The target is a putative restriction endonuclease domain-containing protein from Archangium.

Target sequence: MGRGKRPATYEDIEALPTGWVGEIIDDELWAFPRPAAWHGRASTRLGMLLSGFDIGQGGPGGWWLLDEPELHFGRQVLVPDLAGWRRERAPGLLDRDEPFFELAPDWVCEVLSPSTAALDRGRKLDVYHQEGVSHAWLLNPRAHTLEVYRRGRKGWRLAARHGGEEVVRAEPFDAEPLELGLLWVTKSTPAPGP

Starting binder sequence: MTKEERKEELIDELEETAGYLIDIDTNIAIFQEIMKPDPDADKMSEKEYKKRQALKGLAANMVDRFREDKEEALARRAELERELAALN

The two are predicted to dock like this:
Amino acid sequence: MGRGKRPATYEDIEALPTGWVGEIIDDELWAFPRPAAWHGRASTRLGMLLSGFDIGQGGPGGWWLLDEPELHFGRQVLVPDLAGWRRERAPGLLDRDEPFFELAPDWVCEVLSPSTAALDRGRKLDVYHQEGVSHAWLLNPRAHTLEVYRRGRKGWRLAARHGGEEVVRAEPFDAEPLELGLLWVTKSTPAPGP
Amino acid sequence: MTKEERKEELIDELEETAGYLIDIDTNIAIFQEIMKPDPDADKMSEKEYKKRQALKGLAANMVDRFREDKEEALARRAELERELAALN
Repeated sequence: MGRGKRPATYEDIEALPTGWVGEIIDDELWAFPRPAAWHGRASTRLGMLLSGFDIGQGGPGGWWLLDEPELHFGRQVLVPDLAGWRRERAPGLLDRDEPFFELAPDWVCEVLSPSTAALDRGRKLDVYHQEGVSHAWLLNPRAHTLEVYRRGRKGWRLAARHGGEEVVRAEPFDAEPLELGLLWVTKSTPAPGP
Repeated sequence: MTKEERKEELIDELEETAGYLIDIDTNIAIFQEIMKPDPDADKMSEKEYKKRQALKGLAANMVDRFREDKEEALARRAELERELAALN
């Protein structure tokens, strides 16, 4: 019944079976099956909808947005589904060749799945708070909900809970409307006849 | 902060804790399913069988950690319920 004697290391992530992805949180390996296509579709659609904050054409700009950046905070290894840095805080973010980032994002988003939701809500949010992340989103494409958390001094505060097909202005990207209905993958109806 | 504002905060945190507890139970159930014996074990290569056994061990460890998180969340819920009751 004793605890493991050795902290998890990056080699433990590399040793996972094909189809599994891993994170290291407080020296323990957490591993999950690679998420289904609907999960990846939701995160991709979100990145497209927020593109005006990165590209700037037709939008406010000012951000670096990345999908699945590998974040190293000391021995912590976390991979949010999406993350963002304000460019003024991270002017050289993309100038390095390393496949990971040590600078904490200003925003993270976790797209919930049944196998990852508790880790995302619990220990991962704790690490993001400890590292100074300003906003965290929990997007649940199966429940059709978006939870927006703002960093408070002692923990996260729920700034908004959105759902369905609302058009919302969600912090920190409240300068542009976000049409939530575009994030949800609808099960196909059979194609109409020719 | 007013009494009414504090009540609203407590109600919101109780809702968040309830959702968190549901997610913990869901994760426990998912990883407990992974721990079950493979019905096709005799059809696997020795290499694949060993990988599956290591994965079951990892799943068991994760269930134990989720159970610890559940106990902490239940304790937090009890604290919030006591504070809310004291404001009435």

The structures and effects described here are predictions from a structural model, plausible but not checked by experiment.

## Variant 1: position 30

Mutating Ile30 to Phe in the binder's first helix raises predicted affinity sharply over the starting design. Isoleucine lies against the target's loop residues Pro114 and Ser115, while phenylalanine keeps Ser115 and reaches Pro33. Aromatic rings pack well on proline, and the larger side chain probably spans this surface better. This variant becomes the reference, the best design so far, on which each new variant is built and judged.

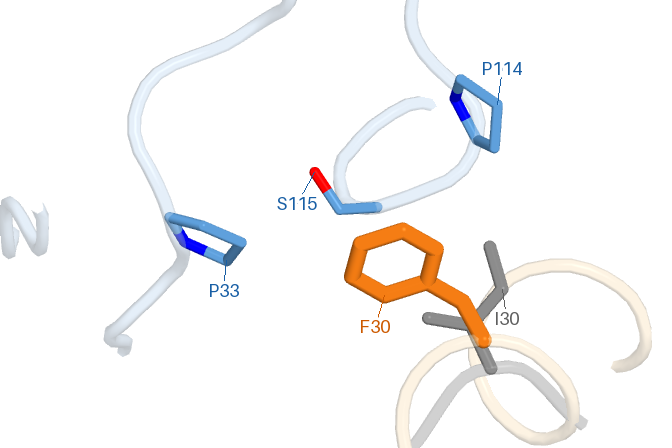
Ile30 to Phe, with the old side chain in gray, the new one in orange, and target residues Pro33, Pro114 and Ser115 in blue. In every panel, a dashed line is a polar contact in that particular model; the description keeps to bonds found in a majority of the models.

## Variant 2: positions 26 and 66

With Thr26 to Val in the first helix and Phe66 to Met in the second, predicted affinity falls steeply. Valine gives up threonine's contact with target Pro114. Methionine touches target Phe32 in place of Trp30 and Ala118, and the binder's Tyr20 and Ile24 also lose some packing. Either mutation could be responsible, and neither is kept.

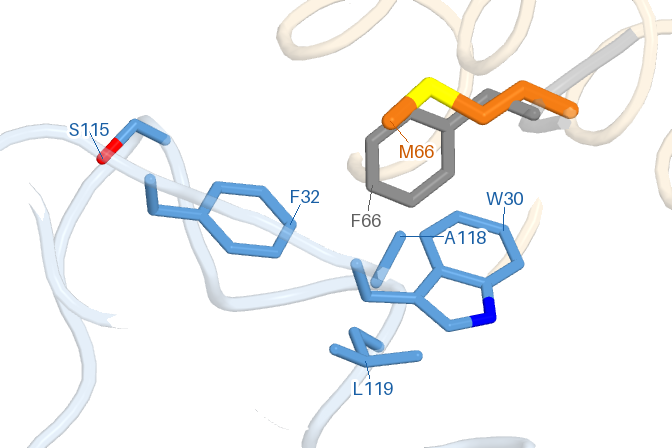
Phe66 to Met among target Trp30, Phe32 and Ala118.

## Variant 3: position 30

Phe30 to Val brings a large fall in predicted affinity. Like the original isoleucine, valine sits on target Pro114 and Ser115 without reaching Pro33. Both branched aliphatic residues do much worse than phenylalanine, which suggests that this site needs reach or a flat ring as well as hydrophobicity. Phe30 stays.

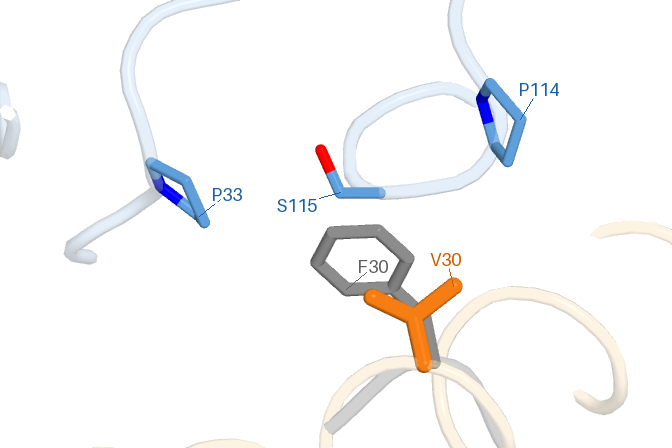
Phe30 to Val beside target Pro33, Pro114 and Ser115.

## Variant 4: position 66

Predicted affinity drops sharply on mutating Phe66 to Ser. In the reference, the ring rests against target Trp30 and Ala118, nonpolar packing that a small hydroxyl side chain is unlikely to replace. The variant cannot be placed reliably on the target, so its contacts are unknown. Phe66 is retained.

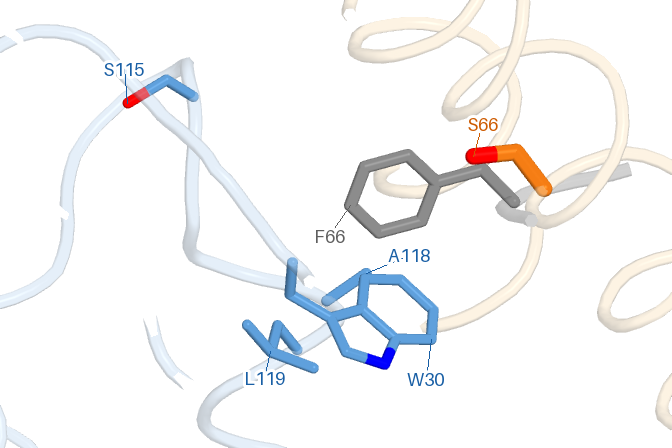
Phe66 to Ser, overlaid on the reference pose, near target Trp30, Ala118 and Leu119.

## Variant 5: position 23

The mutation Asp23 to Glu lowers predicted affinity greatly. Aspartate fits against Ala117 and Ala118 on a target helix and forms a salt bridge with its Arg121. Glutamate loses these partners and lies by target Pro114 and Ser115 instead. Since the charge is the same, the extra methylene seems to spoil a close geometric fit, and the reference keeps Asp23.

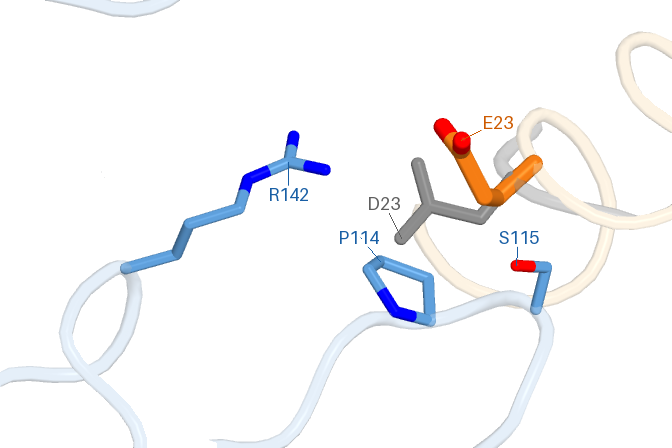
Asp23 to Glu, with the reference binder overlaid on the new pose, near target Pro114, Ser115 and Arg142.

## Variant 6: position 65

Changing Arg65 to Thr in the second helix sends predicted affinity far down. Arginine lies along the target's strand residues Glu28 and Trp30 and pairs with the glutamate's charge. Threonine retains only the Trp30 contact, so the likely cost is the loss of a long, positive side chain that can reach Glu28. Arg65 remains.

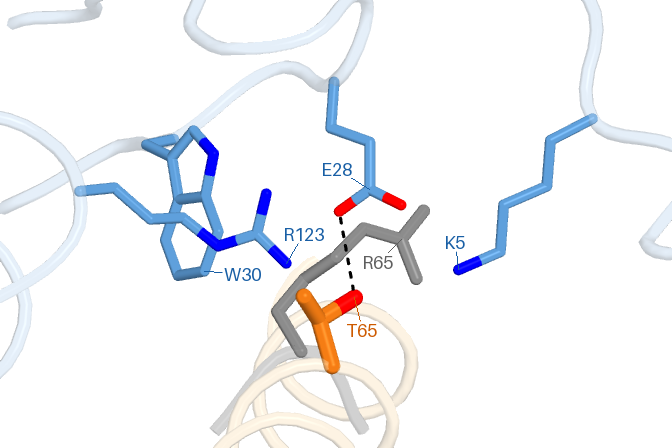
Arg65 to Thr with target Lys5, Glu28, Trp30 and Arg123.

## Variant 7: position 19

Gly19 to Gln raises predicted affinity. Glycine has no stable partner, whereas glutamine leans on target Arg121. A turn away, the binder's Glu16 gains a salt bridge to that arginine and a hydrogen bond to target Tyr149, though it also approaches the negative charge of target Glu147. The new contacts may help, as may replacing a flexible glycine within a helix. Gln19 joins the reference.

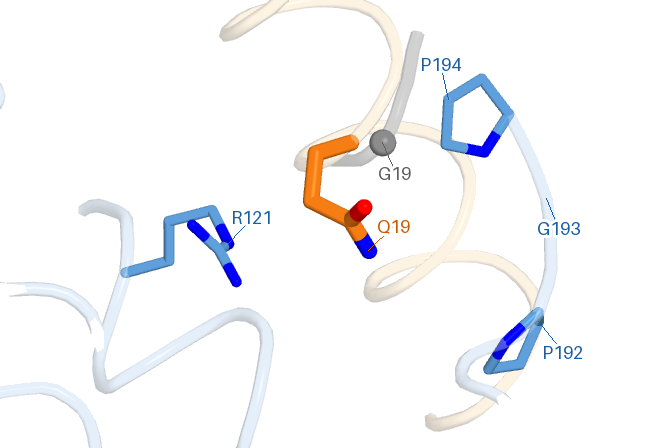
Gly19 to Gln near target Arg121, Pro192, Gly193 and Pro194.

## Variant 8: position 12

With Asp12 to Glu, predicted affinity falls. Neither residue touches the target consistently, so any effect is presumably indirect. Binder Glu16 loses its contacts around target Arg121 and Tyr149, while binder Glu68 gains a salt bridge to target Arg3. These mixed shifts offer no clear explanation, and the mutation is dropped.

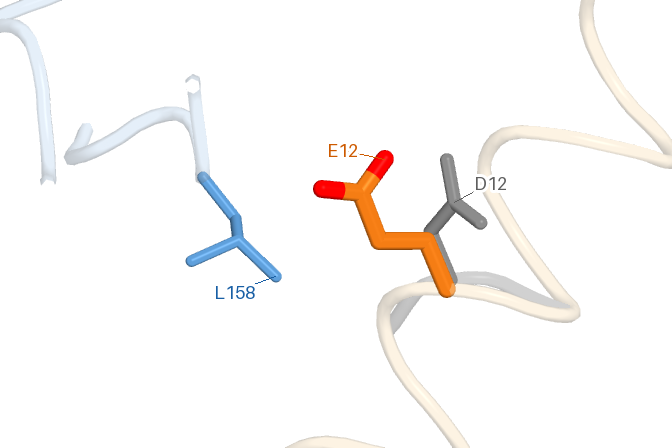
Asp12 to Glu, shown with target Leu158.

## Variant 9: positions 23 and 27

Combining Asp23 to Trp with Asn27 to Ser makes predicted affinity plunge. In the reference, Asp23 pairs with target Arg121, and Asn27 hydrogen-bonds to the backbone of target Ala117. The variant has no trustworthy modelled placement. A bulky indole may well fit poorly where even glutamate does, but its effect cannot be separated from the serine's. Both are discarded.

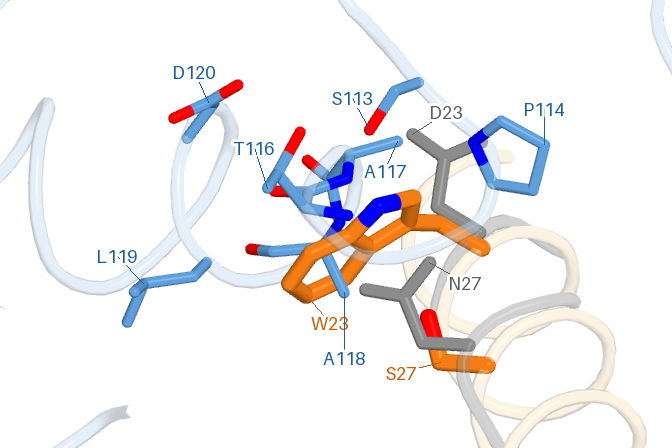
Asp23 to Trp and Asn27 to Ser, overlaid on the reference pose, near target Pro114, Ala117 and Ala118.

## Variant 10: position 27

Asn27 to Val leaves predicted affinity about level. Valine still touches target Ser115 but cannot make the hydrogen bond to the Ala117 backbone. Elsewhere, binder Lys51 picks up target Pro17, binder Phe66 picks up target Phe32, and binder Glu16 loses its polar contacts. The asparagine's hydrogen bond appears dispensable, or at least easily offset. The reference is unchanged.

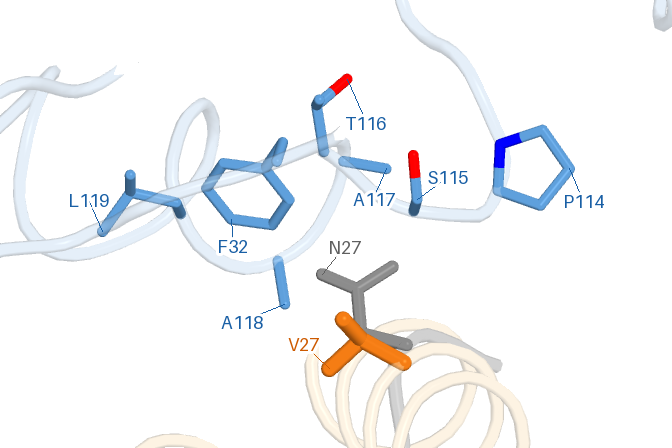
Asn27 to Val beside target Phe32 and the stretch from Pro114 to Leu119.

## Variant 11: positions 16 and 27

Predicted affinity rises when Glu16 to His is paired with Asn27 to Ala. Histidine rests on target Arg121, giving up the salt bridge and the hydrogen bond to target Tyr149, but also removing a negative charge near target Glu147. Alanine only grazes target Pro114, Ser115 and Ala118. Binder Phe66 gains target Phe32, while binder Ile24, Phe30 and Leu58 shed some packing.

Relief of charge repulsion could contribute, as could an easier fit at position 27. Both mutations enter the reference, with neither singled out.

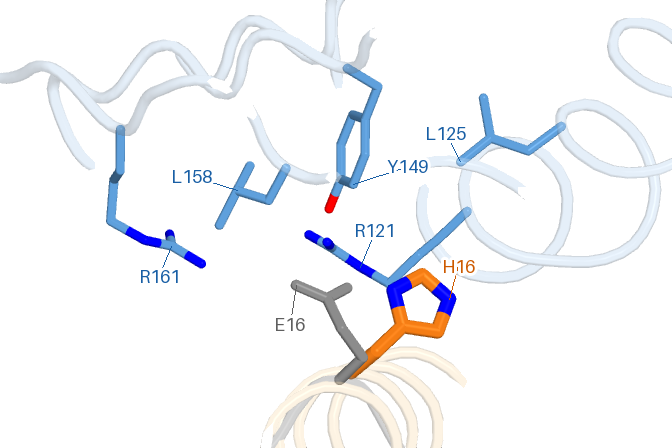
Glu16 to His near target Arg121, Leu125 and Tyr149.

## Variant 12: positions 27 and 83

Ala27 to Asn together with Glu83 to Gln lowers predicted affinity. Asparagine hydrogen-bonds to the backbone of target Ser115, and the lost packing of binder Ile24, Phe30 and Leu58 returns, so the contacts do not explain the fall. Position 83 has no lasting target contact with either residue. That makes asparagine the likelier cause without proving it, and neither mutation is adopted.

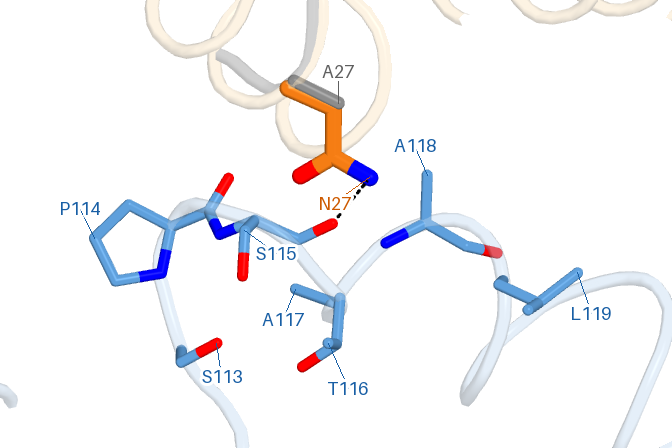
Ala27 to Asn beside target Ser115, Ala118 and their neighbours.

## Variant 13: position 51

After mutating Lys51 to Leu, predicted affinity is essentially unchanged. Both side chains lie against target Pro17. Lysine probably uses its hydrocarbon stem for this contact, which leucine can imitate, so the charge seems unimportant here. The reference keeps Lys51.

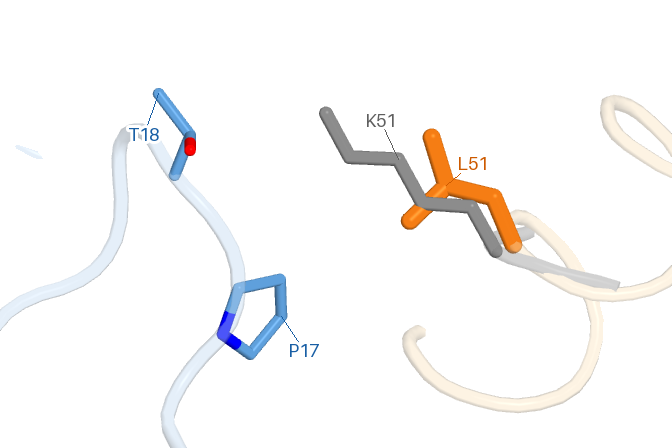
Lys51 to Leu next to target Pro17 and Thr18.

## Variant 14: positions 27 and 69

This variant carries Ala27 to Asn and Asp69 to Leu, and its predicted affinity falls. Asparagine touches target Ser115, here without a hydrogen bond. Leucine exchanges aspartate's salt bridge to target Arg123 for packing against that arginine and target Trp30. Losing the charge pair may hurt, but variant 12 also restores asparagine and also falls, so leucine cannot be assigned the blame. Both are set aside.

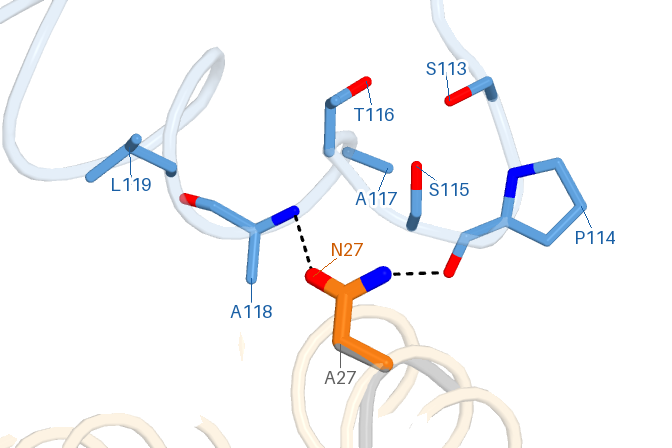
Ala27 to Asn along the target segment from Ser113 to Leu119.

## Variant 15: position 19

Gln19 to Trp makes no appreciable difference to predicted affinity. Tryptophan keeps the contact with target Arg121 and adds the target's tail, Ala191 through Pro194, which also meets binder Ala18 and Ile22. A terminus rich in proline and glycine is probably mobile, and holding it still may cost as much as the packing returns. Gln19 stays.

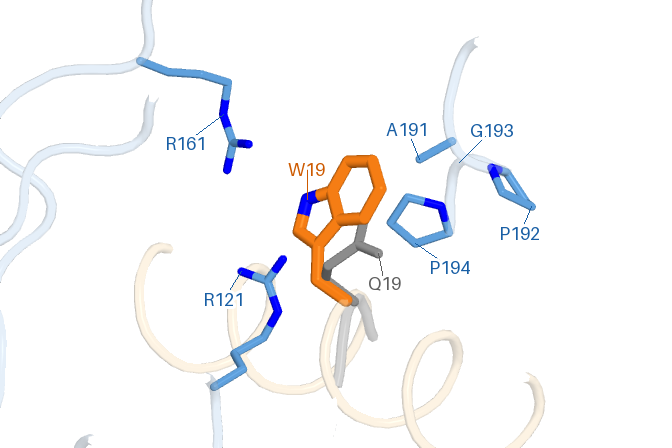
Gln19 to Trp with target Arg121 and Ala191 through Pro194.

## Variant 16: position 31

Predicted affinity holds steady with Phe31 to Tyr. The ring stays against target Trp20 and Ser115 and gains a hydrogen bond to the backbone of target Ala31, but both it and binder Phe66 lose touch with target Phe32. The polar gain and the packing loss may cancel, and Phe31 is retained.

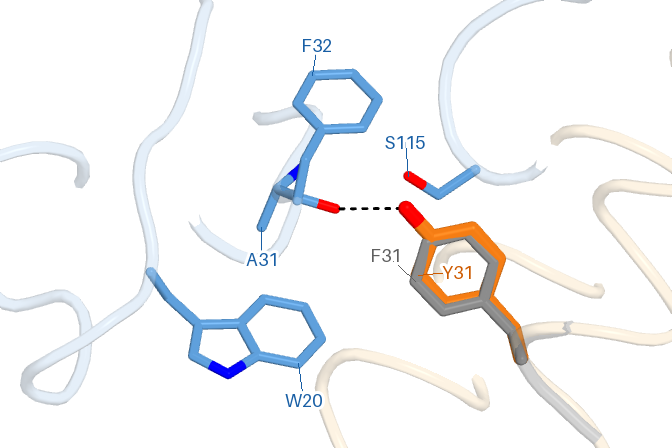
Phe31 to Tyr among target Trp20, Ala31, Phe32 and Ser115.

## Variant 17: positions 20 and 69

Tyr20 to Lys plus Asp69 to Glu produces a fall in predicted affinity. Tyrosine covers target Ala118, Arg121 and Gly122, whereas lysine touches only Gly122 and brings positive charge to an already basic region. Glutamate preserves the salt bridge to target Arg123, and binder Glu72 adds another. Loss of the ring is therefore the more plausible cause, though it is not tested alone. Neither mutation is kept.

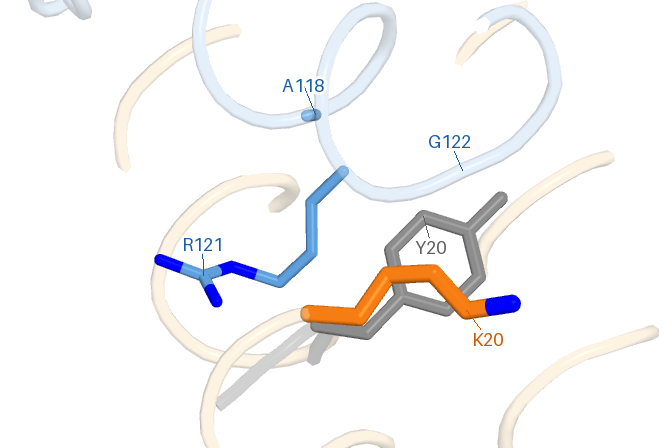
Tyr20 to Lys against target Ala118, Arg121 and Gly122.

## What the target wants from a binder

The best design overall is variant 11, which carries Glu16 to His, Gly19 to Gln, Asn27 to Ala and Ile30 to Phe. Its predicted affinity is far above that of the start, and its interface is modelled with confidence.

Final binder sequence: MTKEERKEELIDELEHTAQYLIDIDTAIAFFQEIMKPDPDADKMSEKEYKKRQALKGLAANMVDRFREDKEEALARRAELERELAALN

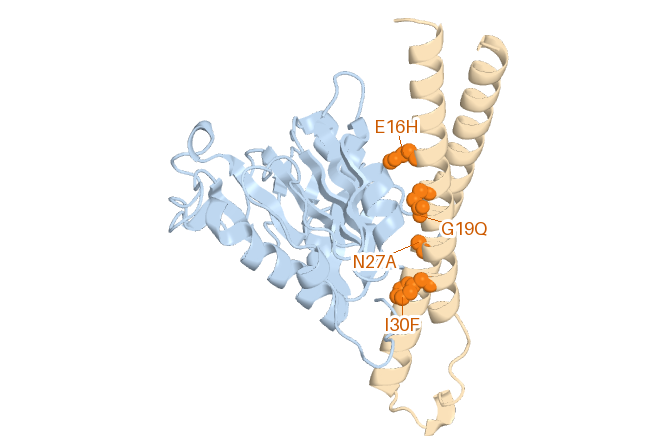
The final complex, with the target in pale blue, the binder in pale orange, and side chains that differ from the start as orange spheres.

On the binder's first helix, the predictions favor phenylalanine at position 30, reaching target Pro33, and a short acid, aspartate, at 23, paired with target Arg121. Around that arginine they favor glutamine or tryptophan over glycine at 19 and, less certainly, tyrosine at 20 and histidine at 16. Alanine appears to suit position 27, although that evidence comes only from paired mutations.

On the second helix, they favor phenylalanine at 66 against target Trp30, arginine at 65 for target Glu28, and probably an acid at 69 for target Arg123. There is more latitude elsewhere: position 51 accepts lysine or leucine, and position 31 on the first helix accepts phenylalanine or tyrosine against target Trp20.

The changes to avoid are shrinking the side chains at 30, 65 or 66 and lengthening the one at 23. An added backbone hydrogen bond or extra contact with the target's tail does not by itself ensure higher predicted affinity.